Reading a nanobody interface on an anti-sigma factor antagonist, one edit at a time

The target is a bacterial anti-sigma factor antagonist, a type of protein that frees a sigma factor by binding the anti-sigma factor that restrains it.

Target sequence: MAEVKYTFSELLVTGKTNPIKLIALEGILDESNADDFAPKIYEVIEQMPNETSVIIDLEKLSYMNSKSIGYIADYYNKVSAKGGKIIIAKPARNVKETLCVVGLDQMIPFTQTLEEAKLQA

The site is built mostly from helices. Ile69, Gly70, Ala73, Val101, Val102 and Leu104 offer a greasy surface, while Ser66, Lys67 and Asp74 add polar and charged points. Beside them lie loop residues, including Tyr63, Asn65 and the acidic pair Asp30 and Glu31.

The binder is a nanobody, which meets its target mainly through three loops, CDR1, CDR2 and CDR3. Its residues are numbered sequentially along the chain, not by an antibody scheme.

Starting binder sequence: QVQLQESGGGLVQAGGSLRLSCAASGRTDSTHLMGWFRQAPGKEREFVAAIFISIGATNYADSVKGRFTISRDNAKNTVYLQMNSLKPEDTAVYYCAALTDEGGSRDQWYWGQGTQVTVSS

Backbone model:
């Protein structure tokens, strides 16, 4: 059974009304855990104020299956509907390649560092 | 194994409409994403639209938003691309694609043979 670990936190950025939501993931998102994990992210998005940005830090996530990629696309739609931005920081090459093939790179910034993600949020 | 068969391409005048179909067969129960990509002469293949099967979410390239609609008929394992307000720059070979969970933390892309769409000015 695959394991995913996660941390939810907030970042204060000068000039922004709302803190940035930071979600850091570690391990593997696959068929065994994707449906159980996704509601945790939906809850964060639902409870946050309008115009709140979200950074998903994927540095320690080694794999993401196609179902989990679908959840990422849906998070983007929901965050955008509330006037916020979603940014993916430090995806592994294999994860980034899959996300890019389905066109998420046209809508979601991918950054090499967390500091770059903060600047774009 | 998944096999994809596109249909519906052709020649149309600018401002016109076409509907592309993609019928999927084989092991379709582990396919979580289907979509459309296109490749114009001398250009790289680019993302057009995707539908995420399990959650029903859709995603579009900026160049087609508001003009193209992706949809699915679950009973027929068929995905459609309704293309309205066509422009000469939409001229391309359109490919259907599916991303299927192969198990063992591995996904596999399957591609159709492509269907030509030509938009005359």
């Amino acid at each position: 059974m695959a394991e995913v670990k996660y941390t939810f936190s907030e970042l204060l950025v000068t000039g922004k009304t709302n803190p940035i939501k930071l979600i850091a993931l570690e391990g593997i998102l696959d068929e065994s855990n994707a449906d159980d994990f996704a509601p945790k992210i939906y809850e964060v998005i639902e409870q946050m104020p309008n115009e709140t940005s979200v950074i998903i830090d994927l540095e320690k996530l080694s794999y993401m299956n196609s179902k989990s990629i679908g959840y990422i696309a849906d998070y983007y739609n929901k965050v955008s509907a509330k006037g916020g931005k979603i940014i993916i920081a430090k995806p592994a090459r294999n994860v980034k390649e899959t996300l890019c093939v389905v066109g998420l790179d046209q809508m979601i910034p991918f950054t090499q560092t967390l500091e770059e993600a903060k600047l774009q949020a | 194994q998944v096999q994809l068969q596109e249909s519906g391409g052709g020649l149309v005048q600018a401002g016109g409409s076409l509907r592309l179909s993609c019928a999927a067969s084989g092991r379709t129960d582990s396919t979580h994403l289907m979509g459309w990509f296109r490749q114009a002469p001398g250009k790289e293949r680019e993302f057009v639209a995707a539908i995420f099967i399990s959650i029903g979410a859709t995603n579009y390239a900026d160049s087609v938003k508001g003009r193209f609609t992706i949809s699915r008929d679950n009973a027929k394992n068929t995905v459609y691309l309704q293309m309205n307000s066509l422009k000469p720059e939409d001229t391309a070979v359109y490919y259907c694609a599916a991303l299927t969970d192969e198990g063992g933390s591995r996904d596999q892309w399957y591609w159709g043979q492509g269907t030509q769409v030509t938009v005359s000015s």

Structures and outcomes alike are computed, not measured: they are what a structure prediction model expects, and real binding may differ. Each mutant is compared with the incumbent, the best design so far.

1. Problem: Gly104Asp/Asp107Glu changes two CDR3 positions. The first edit gives a bare glycine an acidic side chain; the second keeps the acid but lengthens it. What does the pair do?
Solution: Predicted binding is improved, and the mutant becomes the incumbent with both edits. Residue 104 has no steady target contact before or after. At 107, Asp hydrogen-bonds to target Tyr63 and to the backbone of Ser66; Glu gives up Tyr63, but packs on Asn65 and Ser66 and hydrogen-bonds to Ser66 at both side chain and backbone. The longer acid may suit Ser66 better, though the pair alone cannot divide the credit.

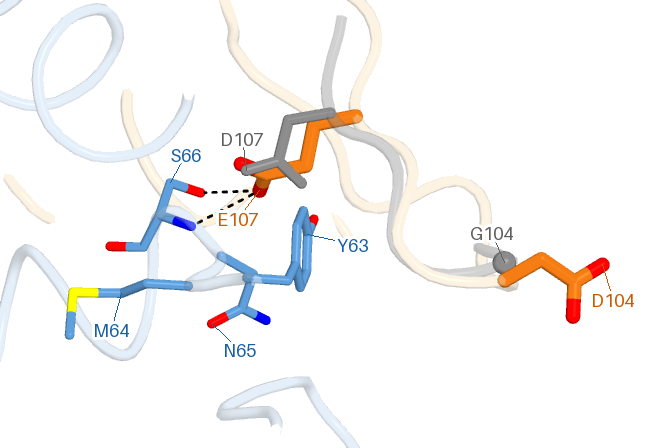
Close-up of Asp107Glu and Gly104Asp with target residues Tyr63, Met64, Asn65 and Ser66; the old side chains are gray, the new ones orange and the target blue. In every panel, a dashed line is a polar contact in that particular model; only those that persist from model to model count as bonds in the text.

2. Problem: Arg106Leu/Trp109Leu puts leucine at two more CDR3 positions, replacing a long positive side chain and a large aromatic one. Can plain greasy side chains do both jobs?
Solution: The mutant is predicted to bind far worse, so the incumbent stays. In the incumbent, Arg106 only grazes target Tyr63, whereas Trp109 packs on Val101 and Val102. The mutant has no reliably predicted placement, so its own contacts cannot be read. Losing the broad tryptophan ring is a plausible cause, but the two edits are not separated here.

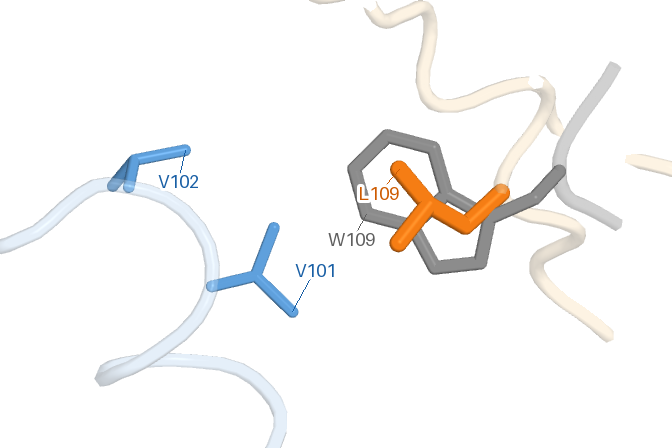
Close-up of Trp109Leu with target residues Val101 and Val102.

3. Problem: Arg106Gly changes position 106 alone, stripping the side chain away entirely. Does the CDR3 loop miss it?
Solution: Predicted affinity falls, and the incumbent keeps Arg106. The arginine's slight touch on target Tyr63 disappears, and the neighboring binder residue Ser105 also stops packing on Tyr63. Glycine is the most flexible residue, so the loop may hold its shape less well; the lost contacts are otherwise modest.

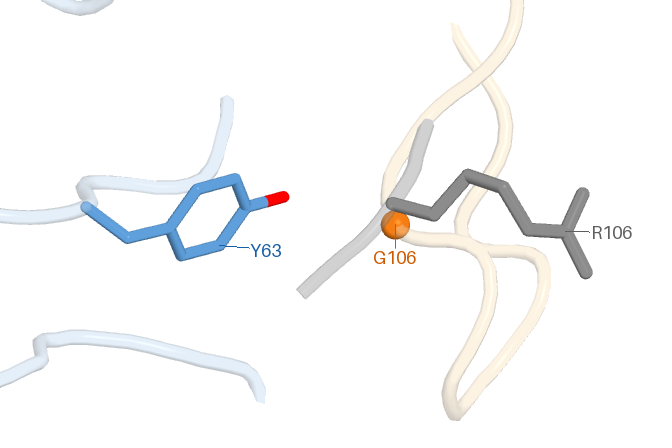
Close-up of Arg106Gly with target residue Tyr63.

4. Problem: His32Phe, in CDR1, swaps one flat ring for another, but the new ring has no polar atoms. Is aromatic shape enough?
Solution: The edit is predicted to impair binding severely, and His32 remains. In the incumbent, this histidine hydrogen-bonds to target Glu31 and packs on Ser66 and Lys67. Phenylalanine could in principle still pack, but it cannot make the hydrogen bond, which probably matters beside an acidic residue. The mutant's pose is too uncertain to show what replaces these contacts.

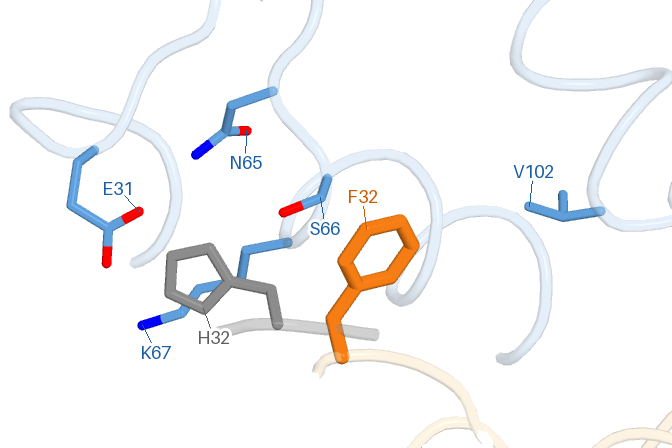
Close-up of His32Phe with target residues Glu31, Asn65, Ser66, Lys67 and Val102.

5. Problem: Phe52Val, in CDR2, keeps a hydrophobic side chain but trades a ring for a small branched one. Is being greasy sufficient?
Solution: No: predicted binding is sharply reduced, and the incumbent is unchanged. Phe52 packs on target Ile69, Gly70, Ala73 and Leu104, a wholly nonpolar set of neighbors. Valine is likely too small to cover them all. No dependable pose emerges for the mutant, so that reading rests on the contacts at stake rather than on new ones seen.

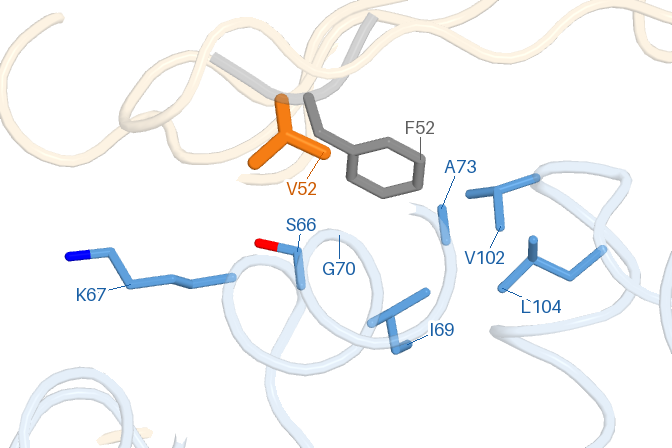
Close-up of Phe52Val with target residues including Ile69, Gly70, Ala73 and Leu104.

6. Problem: Ile55Ala/Trp109Ile trims a CDR2 side chain to a stub and replaces the CDR3 tryptophan with a smaller, branched side chain. How much bulk can the interface spare?
Solution: Predicted affinity falls steeply, and neither edit is kept. Ile55 packs on target Gly70, Tyr71 and Asp74, and Trp109 on Val101 and Val102. Both edits remove hydrophobic surface, which may be why the model finds no trustworthy placement. Which of them does more harm cannot be told from the pair.

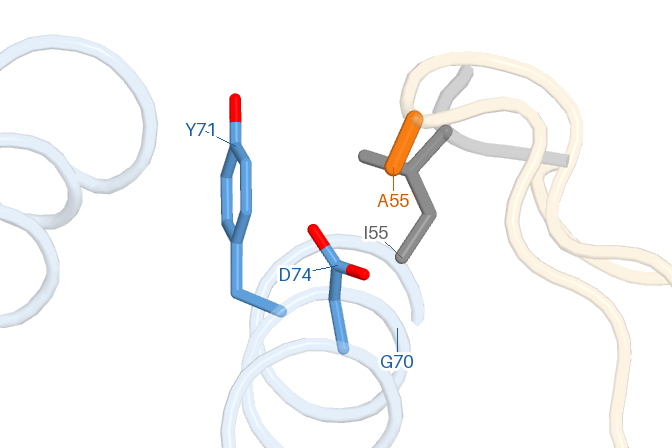
Close-up of Ile55Ala with target residues Gly70, Tyr71 and Asp74.

7. Problem: Glu107Asp shortens the CDR3 acid again, this time with Asp104 left in place. Does the length of the side chain matter by itself?
Solution: It appears to, since the mutant is predicted to bind worse; Glu107 stays in the incumbent. Asp107 regains a hydrogen bond to target Tyr63 and keeps the one to the backbone of Ser66, but loses its packing on Ser66 and the hydrogen bond to that residue's side chain. The charge is the same, so reach is the likely difference. This isolates a benefit of Glu107 alongside Asp104, while the effect of Asp104 itself stays unknown.

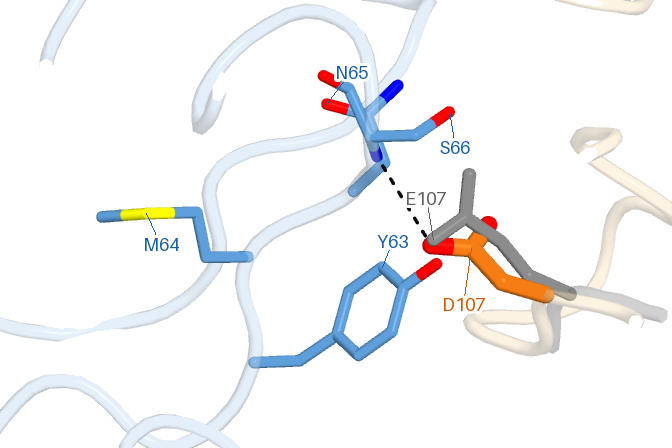
Close-up of Glu107Asp with target residues Tyr63, Met64, Asn65 and Ser66.

8. Problem: Phe52Arg/Asp101Ser puts a long positive side chain in CDR2 and removes a negative one from CDR3. Can charge stand in for a ring?
Solution: Predicted binding is reduced drastically, and the incumbent carries on without either edit. Phe52 sits against target Ile69, Gly70, Ala73 and Leu104, where a charged group would probably be poorly matched. Asp101 hydrogen-bonds to target Asn65, though it also lies near the like-charged Glu31. With no firm pose and two edits made together, the blame cannot be apportioned.

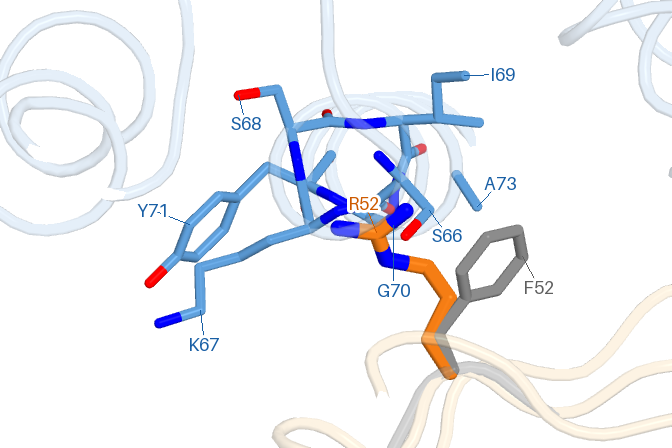
Close-up of Phe52Arg, with the mutant laid onto the earlier design's pose, and target residues including Ile69, Gly70 and Ala73.

9. Problem: Ser105Arg replaces a small, neutral CDR3 side chain with a long, positively charged one. What might it find at this edge of the site?
Solution: The edit is predicted to improve binding, and Arg105 joins the incumbent. Serine packs only on target Tyr63. Arginine keeps that contact, adds packing on Ile28 and forms a salt bridge with Asp30. Opposite charges attract, so the acidic loop of the target is a natural partner for it.

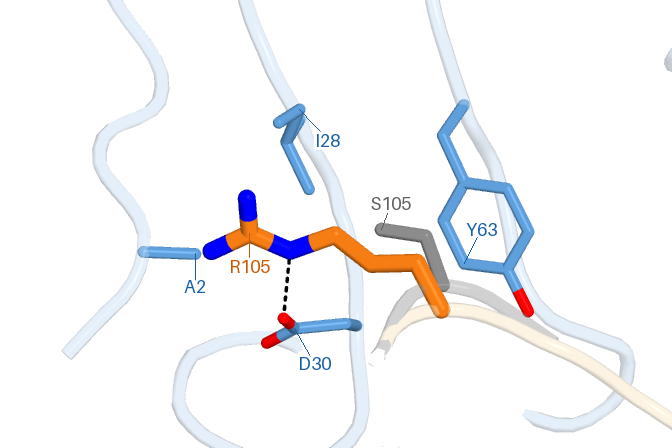
Close-up of Ser105Arg with target residues Ala2, Ile28, Asp30 and Tyr63.

10. Problem: Ser54Asn enlarges a small polar residue in CDR2 while keeping it polar and uncharged. Does a little more size help?
Solution: Predicted binding is essentially unchanged, so the edit is not carried forward. Ser54 makes only a faint contact with target Lys67; Asn54 packs on it properly. An added contact with a lysine, whose side chain is long and mobile, may be worth little.

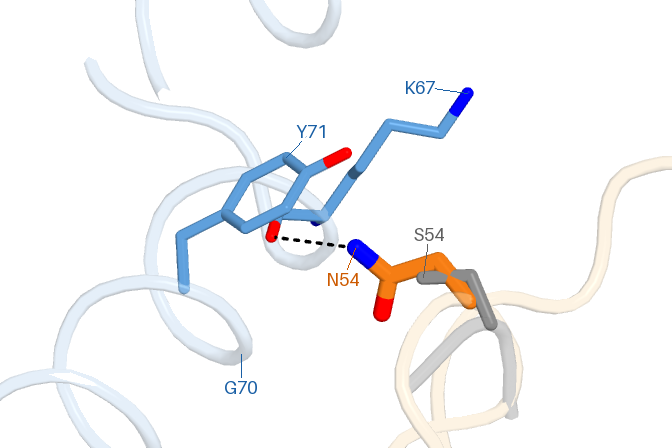
Close-up of Ser54Asn with target residues Lys67, Gly70 and Tyr71.

11. Problem: Glu107Val turns the CDR3 acid into a hydrophobic side chain. Would grease serve as well here?
Solution: The mutant is predicted to bind worse, and Glu107 is retained. Valine still packs on target Asn65, but both hydrogen bonds from Glu107 to Ser66 are gone. Binder Asp101 takes up hydrogen bonds to Ser66, while Asn59 loses those to the backbones of Val102 and Gly103. Valine has no polar group to offer a polar patch, which probably explains much of the drop.

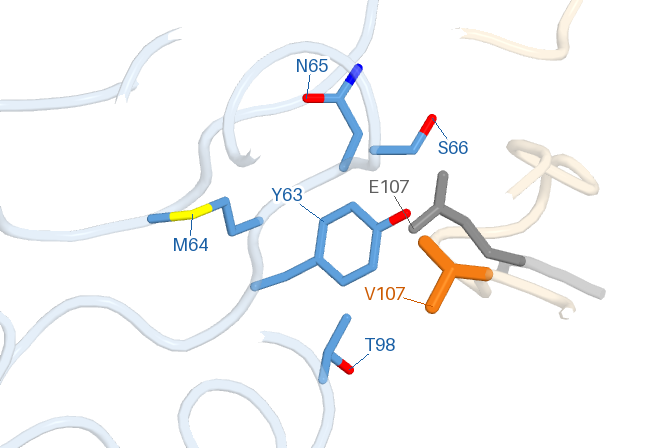
Close-up of Glu107Val with target residues including Tyr63, Asn65 and Ser66.

12. Problem: Glu107Asn restores polarity at the same position, but in a shorter side chain without charge. Is polarity the whole story?
Solution: Seemingly not, because predicted affinity falls and the incumbent stands. Asn107 turns to target Tyr63, packing on it and hydrogen-bonding to it, and abandons Asn65 and Ser66. Asp101 partly compensates with packing on Asn65 and a hydrogen bond to the backbone of Ser66, and Ser54 now packs on Lys67. The shorter side chain may simply be unable to keep Glu107's contacts.

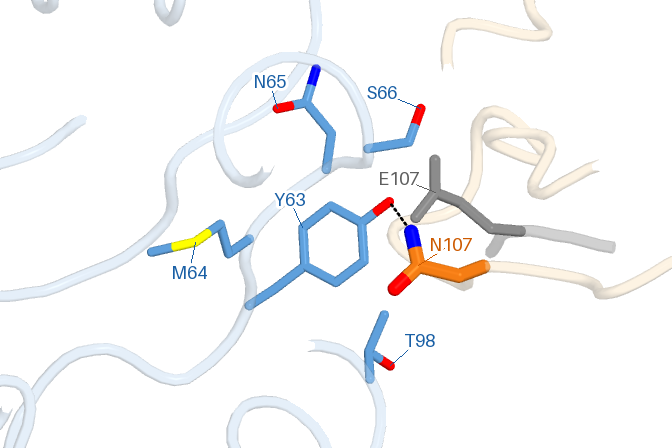
Close-up of Glu107Asn with target residues including Tyr63, Asn65 and Ser66.

13. Problem: Phe52Leu offers CDR2 a larger hydrophobic side chain than valine, still without a ring. Does the extra size rescue the position?
Solution: Predicted binding is again greatly reduced, and Phe52 stays. This time the contacts are visible: Leu52 packs on target Lys67, Gly70 and Tyr71, missing Ile69 and Ala73. Elsewhere, Leu33 no longer packs on Val102, Ile55 leaves Gly70, and Asn59 loses a hydrogen bond to the backbone of Gly103. New contacts from Thr58 and Trp109 do not make up for this. The flat aromatic ring seems to be what this surface favors.

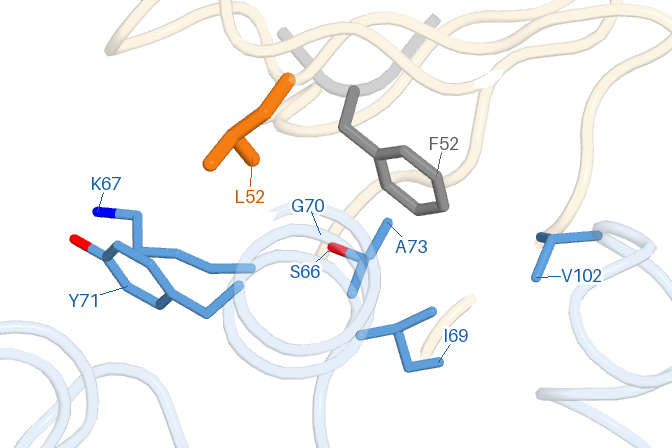
Close-up of Phe52Leu with target residues including Lys67, Ile69, Gly70, Tyr71 and Ala73.

14. Problem: Leu99Tyr, in CDR3, exchanges a greasy side chain for a larger aromatic one with a polar tip. Is bigger better here?
Solution: The model sees no real difference in binding, and the incumbent keeps Leu99. Leucine packs on target Ser66; tyrosine does so too and adds Thr98, while binder Trp109 gains packing on Val102. These extra contacts bring no predicted benefit, and the contacts do not show why.

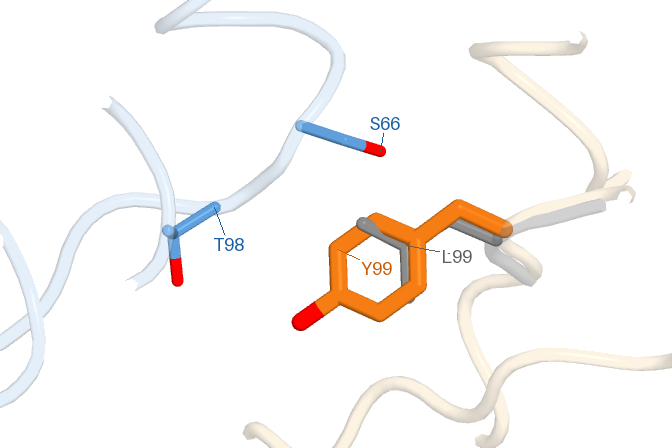
Close-up of Leu99Tyr with target residues Ser66 and Thr98.

15. Problem: Glu102Ile replaces a charged CDR3 side chain with a hydrophobic one. What should follow?
Solution: Predicted affinity rises, and Ile102 enters the incumbent. Yet neither side chain has a steady contact with the target, so the interface offers no explanation. An effect on the loop itself is possible, but nothing here demonstrates it.

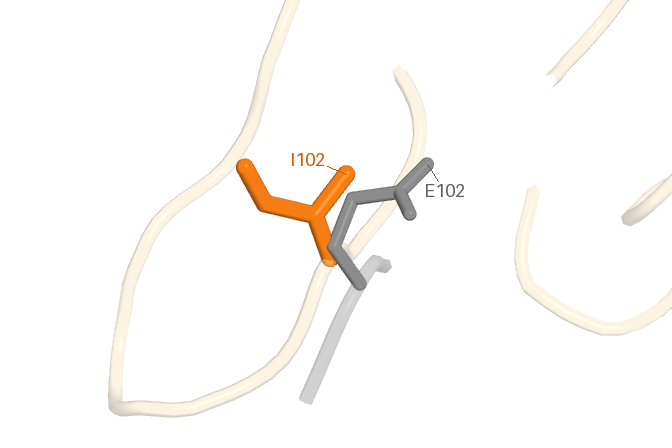
Close-up of Glu102Ile; no target residue is close enough to be drawn.

16. Problem: Asp101Tyr removes a negative charge from CDR3 and adds a large aromatic ring. Is that a good exchange near an acidic loop?
Solution: The edit is predicted to impair binding badly, and Asp101 remains. This is surprising at first, because Asp101 lies close to target Glu31, which has the same charge. Tyr101 packs on Glu31 instead, but binder Glu107 now comes near that acid, and Ile55 loses its packing on Asp74. The bulky ring may push the interface out of register, though these shifts hardly account for so large a drop.

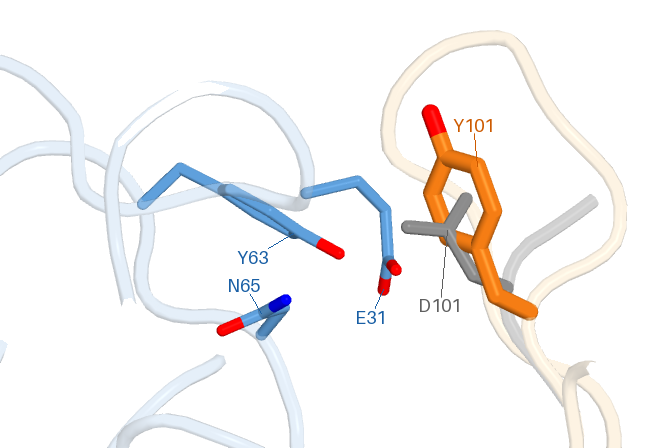
Close-up of Asp101Tyr with target residues Glu31, Tyr63 and Asn65.

17. Problem: Thr100Ala trims a small polar CDR3 side chain to a methyl group. Does anything depend on it?
Solution: Apparently not: predicted binding is about the same, and the incumbent keeps Thr100. Neither residue has a steady contact with the target, which fits the flat result.

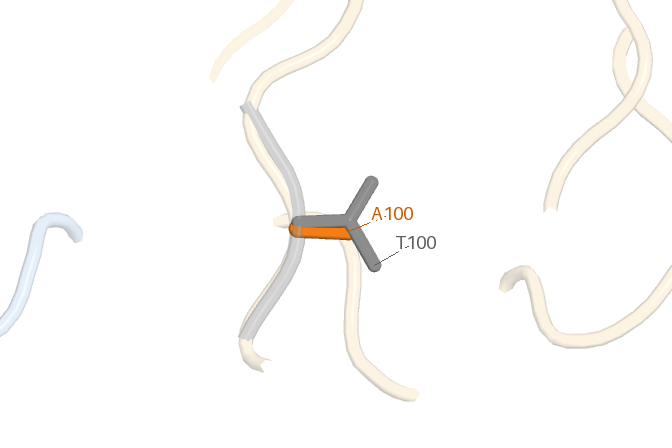
Close-up of Thr100Ala; no target residue is close enough to be drawn.

18. Problem: His32Asn/Asp101Tyr combines a smaller polar side chain in CDR1 with the tyrosine already seen in CDR3. Can the first edit offset the second?
Solution: There is no sign of it, as the mutant is predicted to bind far worse and the incumbent is kept. Asn32 still packs on target Ser66 and Lys67, but exchanges the hydrogen bond to Glu31 for one to Ser66. Tyr101 packs on Glu31, and Glu107 again sits near that like charge. Since Asp101Tyr alone is just as costly in kind, the share due to Asn32 is unclear.

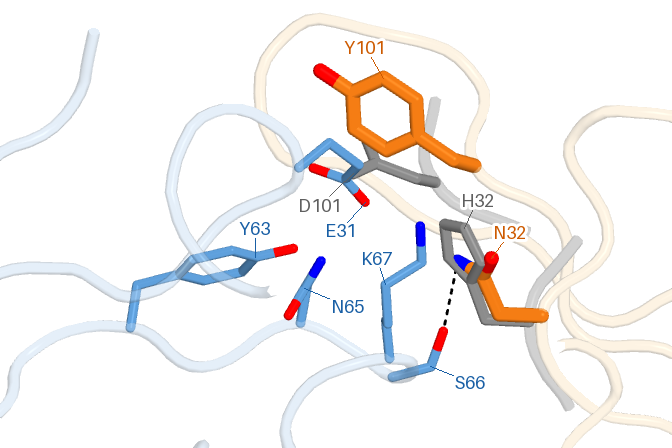
Close-up of His32Asn and Asp101Tyr with target residues Glu31, Tyr63, Asn65, Ser66 and Lys67.

The overall best is therefore the incumbent after Glu102Ile, carrying Gly104Asp, Asp107Glu, Ser105Arg and Glu102Ile. It is predicted to bind far better than the starting design.

Final binder sequence: QVQLQESGGGLVQAGGSLRLSCAASGRTDSTHLMGWFRQAPGKEREFVAAIFISIGATNYADSVKGRFTISRDNAKNTVYLQMNSLKPEDTAVYYCAALTDIGDRREQWYWGQGTQVTVSS

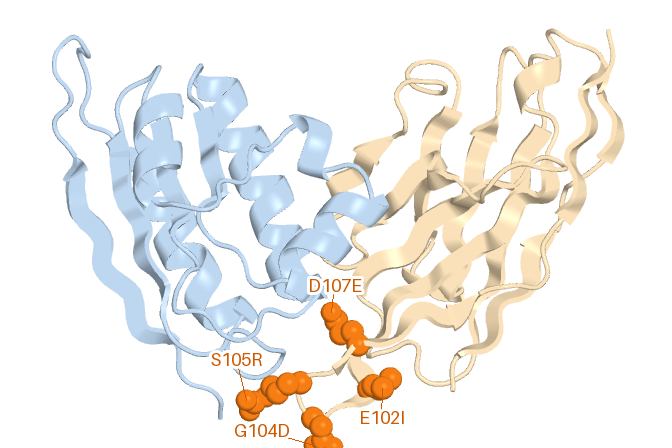
The whole final complex, with the target pale blue, the binder pale orange and the side chains that differ from the start shown as orange spheres.

What does this target want from a binder? The predictions favor an aromatic side chain at 52, against the nonpolar helix surface around Ile69, Gly70 and Ala73: valine and leucine both fare far worse, and arginine does too, though only alongside a second edit. At 107 they favor glutamate, long enough and polar enough to hold Ser66; aspartate, valine and asparagine all fall short. At 105, a positive side chain suits the acidic Asp30.

Histidine at 32 is preferred to phenylalanine, consistent with a need for polarity near Glu31, while asparagine is untested on its own. Aspartate at 101 is best left alone: tyrosine is strongly disfavored, and serine appears only in a pair. Arginine at 106 is preferred to glycine despite its weak contact. Ile55 and Trp109 look like useful hydrophobic anchors, but their edits came only in combinations, so that lesson is tentative.

Positions 54, 99 and 100 tolerate the changes tried, and isoleucine at 102 helps for reasons the contacts do not reveal. The things to avoid are shrinking or charging the side chain at 52, shortening the acid at 107, and assuming that any added contact will strengthen predicted binding.